Scientist: This site on a bacterial conjugal transfer protein mixes greasy side chains with charged ones, so an antibody must cover the first kind without stranding the second away from water.

The target sequence is: MFNDWFVLLKKLSKNNYSTKDIICPECGQKNIECIFVGNSTTHIGYLPIWCRSCNKGIQISRVEIPKKVNMIEFGDLEAIKNMIPSFEHIVPK

The starting antibody Fv is: VH: EVQLVESGGGLIQPGGSLRLSCAASGLFFESLFQSWVRQAPGKGLEWVSVITLLETIKYADSVKGRFTISRDNSKNTLYLQMNSLRAEDTAVYYCARDTIDGRSWGQGTLVTVSS VL: DIQMTQSPSSLSASVGDRVTITCQASQDIGKFFNWYQQKPGKAPKLLIYDATTLQTGVPSRFSGSGSGTDFTFTISSLQPEDIATYYCQQGDSYEYTFGQGTRLEIK

Colleague: All structures and outcomes here are computed, with no laboratory measurement behind them. Numbering is sequential along each chain. Binder residues are marked heavy or light, and the rest are the target's. Each trial is compared with the parent, the best design so far.

Scientist: Heavy I100 rests against target F2, F6 and I60. Does heavy I100P reduce affinity?

Colleague: No, predicted affinity seems steady, so the parent stays. Proline reaches the same residues, although heavy F29 loses contact with F6. Its nonpolar ring is probably an adequate substitute on this greasy patch.

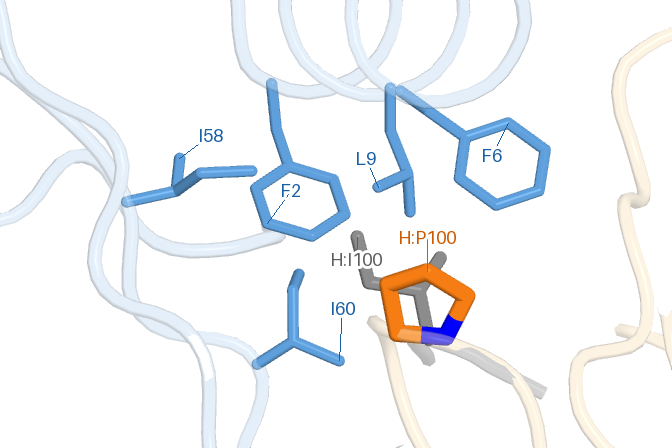
Heavy I100P near target F2, F6 and I60, with the old side chain gray, the new one orange and target residues blue. Dashes in these pictures mark polar contacts in a single prediction; the text follows the consensus of the predictions, so the two can differ.

Scientist: Light Y96, in CDR-L3, lies against target R62 and hydrogen-bonds to it. Is the light Y96H version a better binder than the parent?

Colleague: No, it is predicted to be far poorer. No reliable pose emerges, so its contacts are unknown. Perhaps the smaller, more polar histidine is a poor neighbour for arginine in this parent.

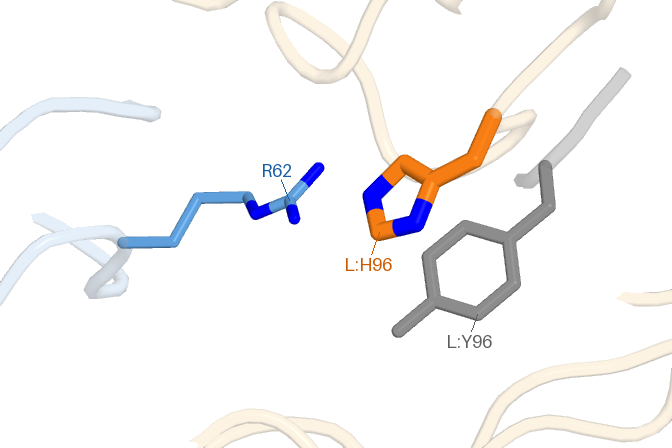
Light Y96H beside target R62.

Scientist: Heavy D98 forms a salt bridge with R62, the partner of light Y96. Rate heavy D98S + light Y96F as positive, negative or null for affinity.

Colleague: Negative, most likely, by the prediction, and the pose is too uncertain to read. The pair removes a countercharge and a hydroxyl, which may leave R62 unsatisfied, but neither mutation can be blamed separately.

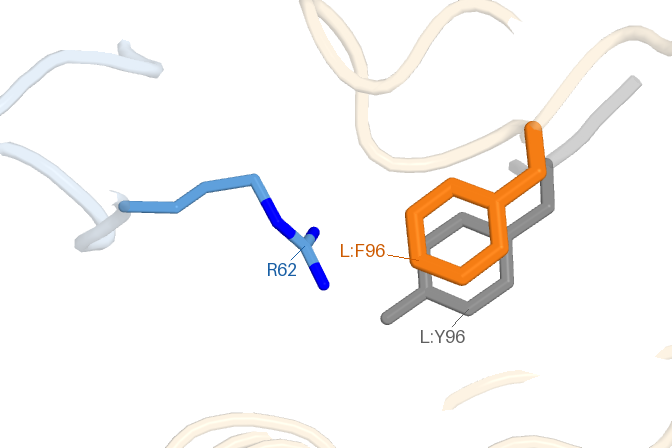
Light Y96F beside target R62.

Scientist: Light D92 hydrogen-bonds to target N39 and has a backbone hydrogen bond with T42. Suppose light D92G is introduced. What happens to binding?

Colleague: It is predicted to improve, and this design becomes the parent. The T42 bond survives while the N39 bond goes. Glycine may let the loop settle more comfortably, or spare it the cost of partly burying a carboxylate. The contacts alone don't explain the gain.

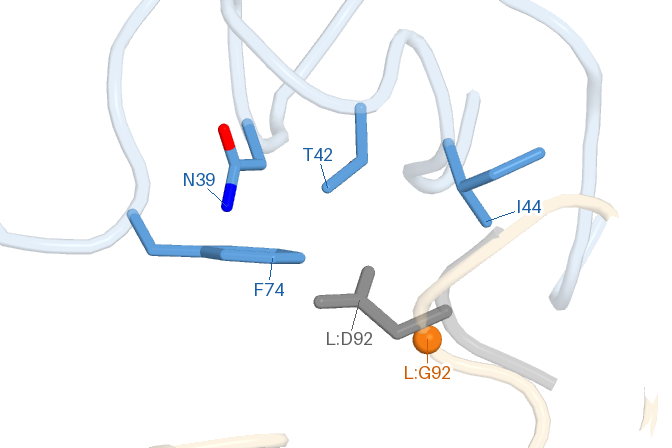
Light D92G near target N39, T42, I44 and F74.

Scientist: Heavy F33 covers target I44, R62, V63 and E64, while light F32 meets I44, G45, S61 and F74. Should I prioritize heavy F33I + light F32W?

Colleague: No, deprioritize it; predicted binding falls sharply, with no dependable pose. Trading one flat ring for a branched chain while enlarging the other plausibly spoils the fit around I44. Either change could be responsible.

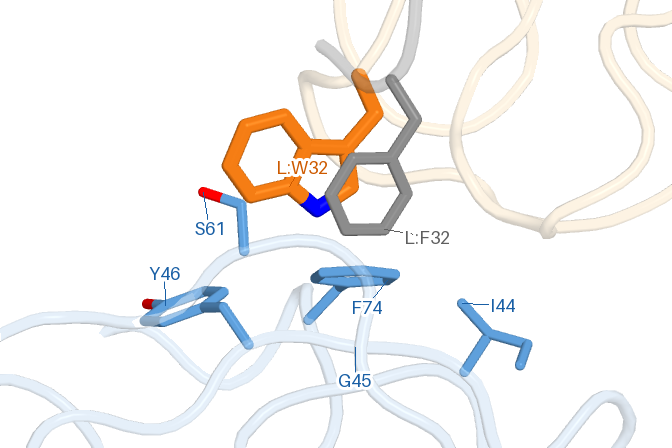
Light F32W near target I44, G45, S61 and F74.

Scientist: Heavy F29 leans on target F2 and F6, and light G91 makes a backbone hydrogen bond with R62. Would heavy F29G + light G91L strengthen the grip?

Colleague: No, modelled binding stays roughly where it is, and the parent stands. Heavy G29 only grazes F6, while light L91 keeps the backbone bond and lays its side chain against R62. A loss and a gain may cancel, or both may be small.

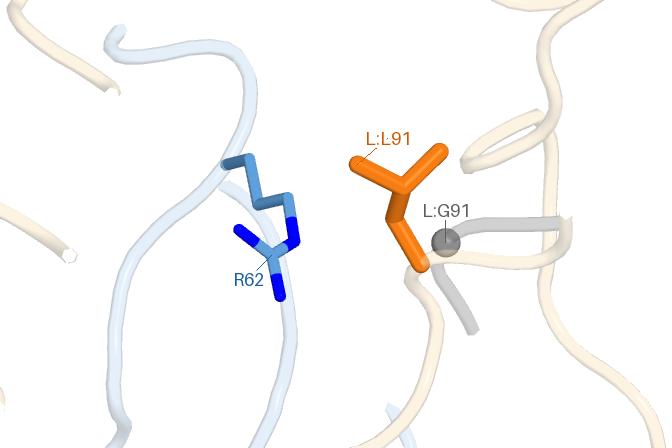
Light G91L beside target R62.

Scientist: Heavy F28 has no consistent target contact, and heavy L54 touches E64 and P66. Does heavy F28Y + heavy L54E reduce affinity?

Colleague: No, computed affinity seems steady, and the pair isn't kept. Heavy Y28 finds no lasting partner. Heavy E54 stays against E64, leaves P66, and hydrogen-bonds to S13 and Y17. Those bonds may only repay the cost of placing one acid near another.

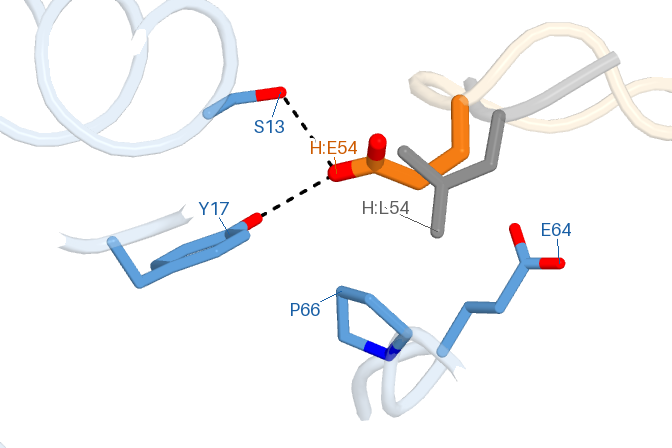
Heavy L54E among target S13, Y17, E64 and P66.

Scientist: Heavy F29 sits on F2 and F6, while light D50 just brushes target S61. Is heavy F29L + light D50S a better binder than the parent?

Colleague: No, they're predicted to be on par, so nothing carries forward. Heavy L29 holds F6 but loses F2, and light S50 still skims S61. The ring at heavy 29 appears dispensable in this setting.

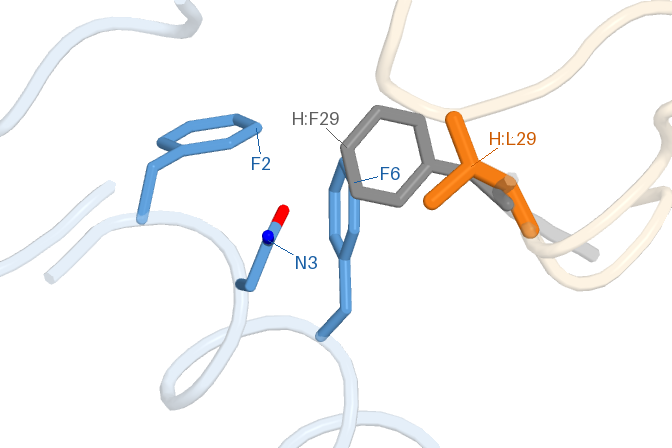
Heavy F29L near target F2, N3 and F6.

Scientist: Heavy F28 still lacks a steady partner. Rate heavy F28Y alone as positive, negative or null.

Colleague: Null, most likely, for predicted affinity, and the parent is unchanged. This time the tyrosine touches target N3 and hydrogen-bonds to it. A bond at the rim may be worth little more than the bonds to water it replaces.

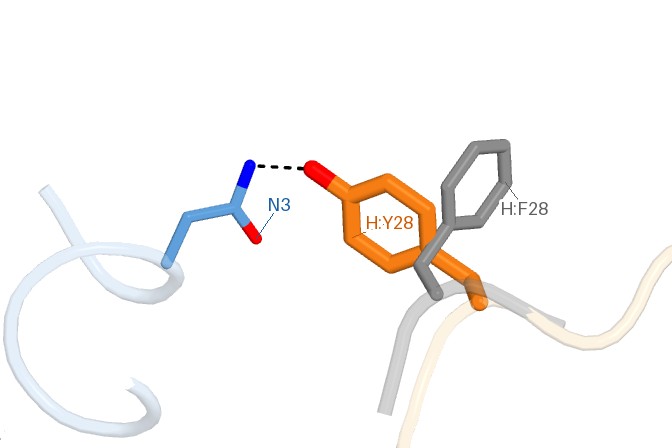
Heavy F28Y beside target N3.

Scientist: Heavy I100 contacts F2, F6 and I60, and light G91 has its backbone bond with R62. Suppose heavy I100P + light G91L is introduced. What happens?

Colleague: Binding is expected to improve, and both mutations join the parent. Heavy P100 now rests on F6, light L91 adds side-chain contact with R62 to the backbone bond, and heavy R103 no longer sits close to R62. Snugger enclosure of that arginine and less repulsion between positive charges could explain the gain. Each mutation also appears in a neutral trial, so the credit goes to the pair in this background.

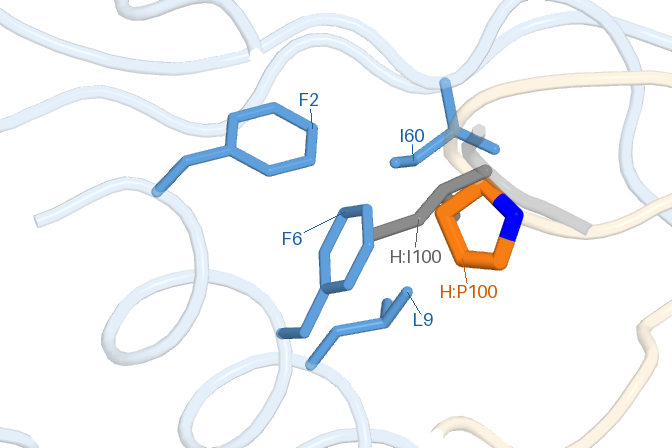
Heavy I100P near target F2, F6, L9 and I60.

Scientist: In CDR-H2, heavy T52 touches and hydrogen-bonds to E64, and heavy L54 lies against E64 and P66. Should I prioritize heavy T52H + heavy L54R?

Colleague: No, deprioritize it; predicted binding falls. Yet heavy H52 bonds to E64's side chain and backbone, while heavy R54 forms a salt bridge with E64, bonds to the S13 backbone and touches S13 and P66. Contacts with I60 and P92 appear elsewhere. None of that explains the decline, though pulling bulky polar groups out of water may cost more than they return.

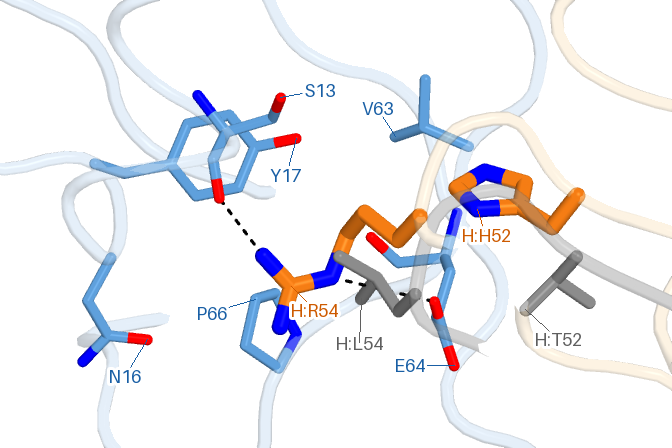
Heavy T52H + heavy L54R near target S13, E64 and P66.

Scientist: Heavy E30, in CDR-H1, lies against target K10. Would heavy E30I strengthen the grip?

Colleague: No, it greatly weakens the modelled grip. Isoleucine meets F6 instead, and the interface shifts. Heavy F29 loses F6, heavy L54 loses P66, light S93 loses its backbone bond with R62, and heavy R103 approaches R62 again. New contacts with I60 and F74 don't compensate. The glutamate may help orient the binder, perhaps through attraction to the lysine.

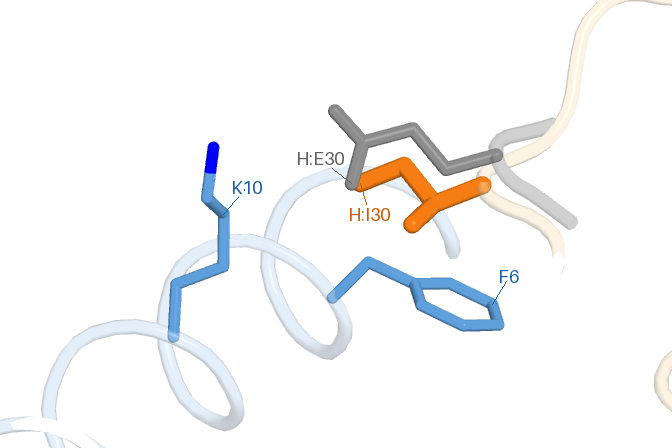
Heavy E30I near target F6 and K10, with the old binder laid onto the new pose.

Scientist: Neither heavy L53 nor light G30 touches the target consistently. Does heavy L53F + light G30Y reduce affinity?

Colleague: No, predicted affinity seems to increase, and this becomes the parent. Heavy F53 settles against K10 and S13, and light Y30 against Y46 and F74. Heavy D101 also reaches P92, although light S93 loses its backbone bond with R62. The rings probably widen the interface by covering unused surface, but their separate shares are unknown.

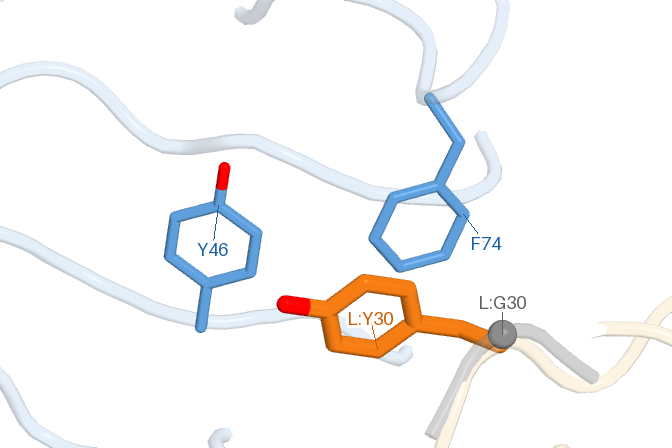
Light G30Y beside target Y46 and F74.

Scientist: Light F32 now covers I44, G45, R62 and F74. Light Y94 touches I44 and E64 and hydrogen-bonds to the latter. Is light F32R + light Y94F a better binder?

Colleague: No, it is predicted to be much poorer. Light R32 trades the ring's packing for a bond to the S61 backbone, and light F94 keeps its packing but cannot bond to E64. Heavy F29 comes away from F2, N3 and F6, despite new polar links to K10 and N39 elsewhere. Lost aromatic cover, extra positive charge near R62 and the missing hydroxyl are all plausible causes.

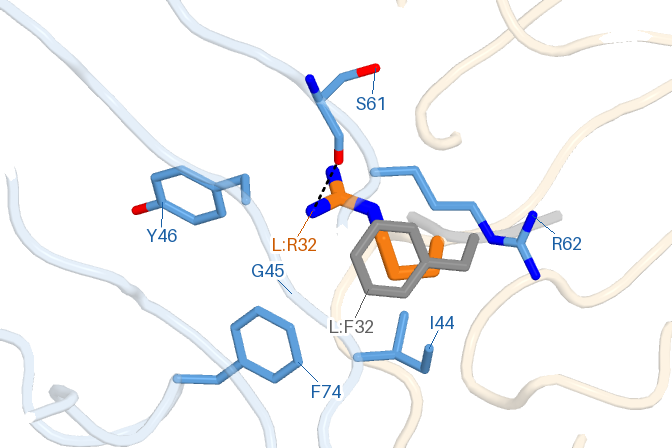
Light F32R near target I44, S61, R62 and F74.

Scientist: Light Y96 still lies against R62 and hydrogen-bonds to it. Rate light Y96I as positive, negative or null.

Colleague: Null, most likely, in the prediction, so tyrosine stays. Isoleucine hardly reaches R62, while heavy L32 gains contact with I60 and heavy F53 with F6. The tyrosine's bond therefore looks dispensable here, possibly because light L91 now also flanks R62. The contrast with histidine could reflect either the side chain or the different parent.

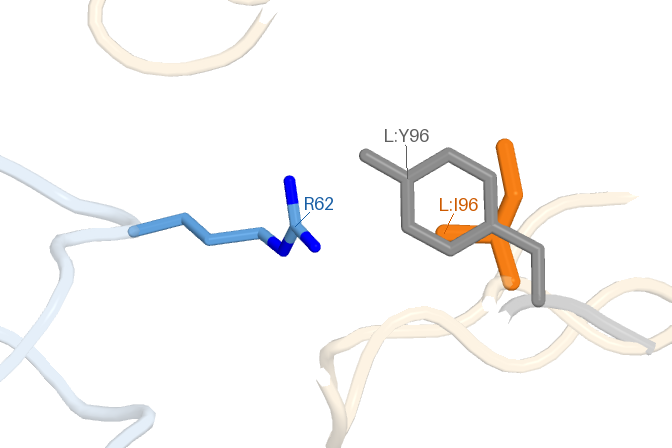
Light Y96I beside target R62.

Scientist: In this parent, light D50 of CDR-L2 hydrogen-bonds to S61. Suppose light D50L is introduced. What happens to binding?

Colleague: It is predicted to weaken. Leucine touches S61 but cannot hydrogen-bond to it, and heavy R103 loses its own bond to S61, though heavy L32 gains contact with F6. This spot seems to prefer a polar neighbour, which also fits the neutral trial containing light D50S.

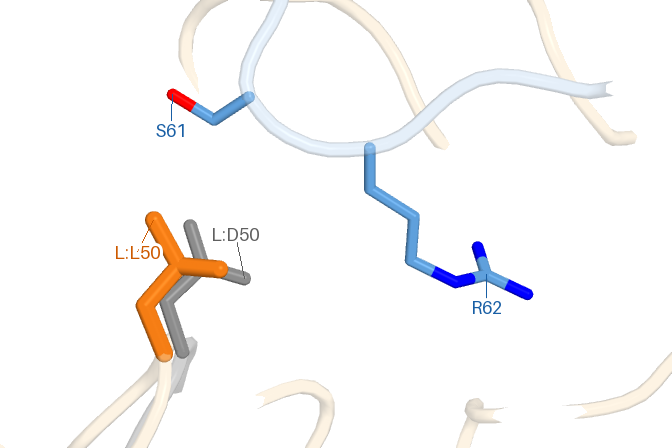
Light D50L near target S61 and R62.

Scientist: Light F32 rests on I44, G45, R62 and F74. Should I prioritize light F32Y?

Colleague: No particular reason; predicted binding is about unchanged. Tyrosine keeps those contacts, touches S61, and hydrogen-bonds to the backbones of G45, Y46 and S61. The ring probably does the useful work, with the new bonds merely offsetting the hydroxyl's lost water.

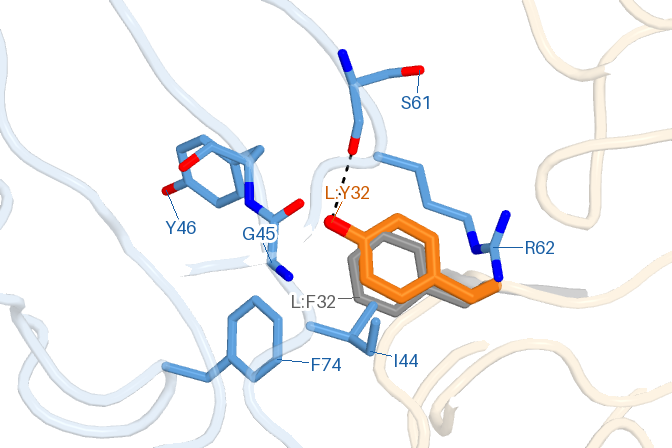
Light F32Y among target I44, G45, Y46, S61, R62 and F74.

Scientist: Which design is best overall?

Colleague: The one carrying heavy L53F + heavy I100P + light G30Y + light G91L + light D92G. It is predicted to bind far better than the start, and its interface is modelled with confidence.

Its sequence is: VH: EVQLVESGGGLIQPGGSLRLSCAASGLFFESLFQSWVRQAPGKGLEWVSVITFLETIKYADSVKGRFTISRDNSKNTLYLQMNSLRAEDTAVYYCARDTPDGRSWGQGTLVTVSS VL: DIQMTQSPSSLSASVGDRVTITCQASQDIYKFFNWYQQKPGKAPKLLIYDATTLQTGVPSRFSGSGSGTDFTFTISSLQPEDIATYYCQQLGSYEYTFGQGTRLEIK

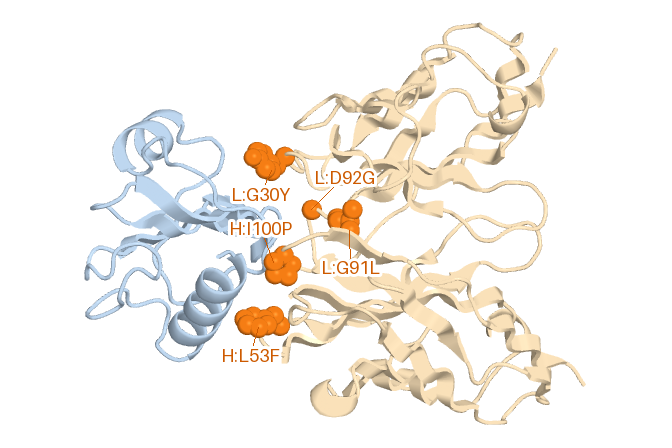
The whole final complex, with the target pale blue, the binder pale orange and side chains that differ from the start as orange spheres.

Scientist: What does this target want from a binder?

Colleague: The predictions favor an interface centred on target R62 and E64. Around R62, that means an acid at heavy 98 and nonpolar support from light L91, which is favored together with heavy P100 on the F2 and F6 patch. E64 takes hydrogen bonds from the hydroxyls of heavy T52, heavy T56 and light Y94. Rings at heavy 33 and light 32 cover the surface around I44, with phenylalanine or tyrosine serving at light 32. Farther out, the predictions favor aromatics at heavy 53 and light 30 as a pair, glycine at light 92, glutamate at heavy 30 and a polar residue at light 50. Heavy 28 and heavy 29 look tolerant.

They disfavor greasy replacements at heavy 30 or light 50, and histidine at light 96, at least in the starting design. On the less certain evidence of paired mutations, they also disfavor stripping R62 of its polar partners, reshaping both central rings, combining arginine at light 32 with loss of the light 94 hydroxyl, and crowding E64 with bulky basic residues. Extra hydrogen bonds alone are a poor guide to predicted binding here, so preserve the polar core and extend well-fitting packing around it.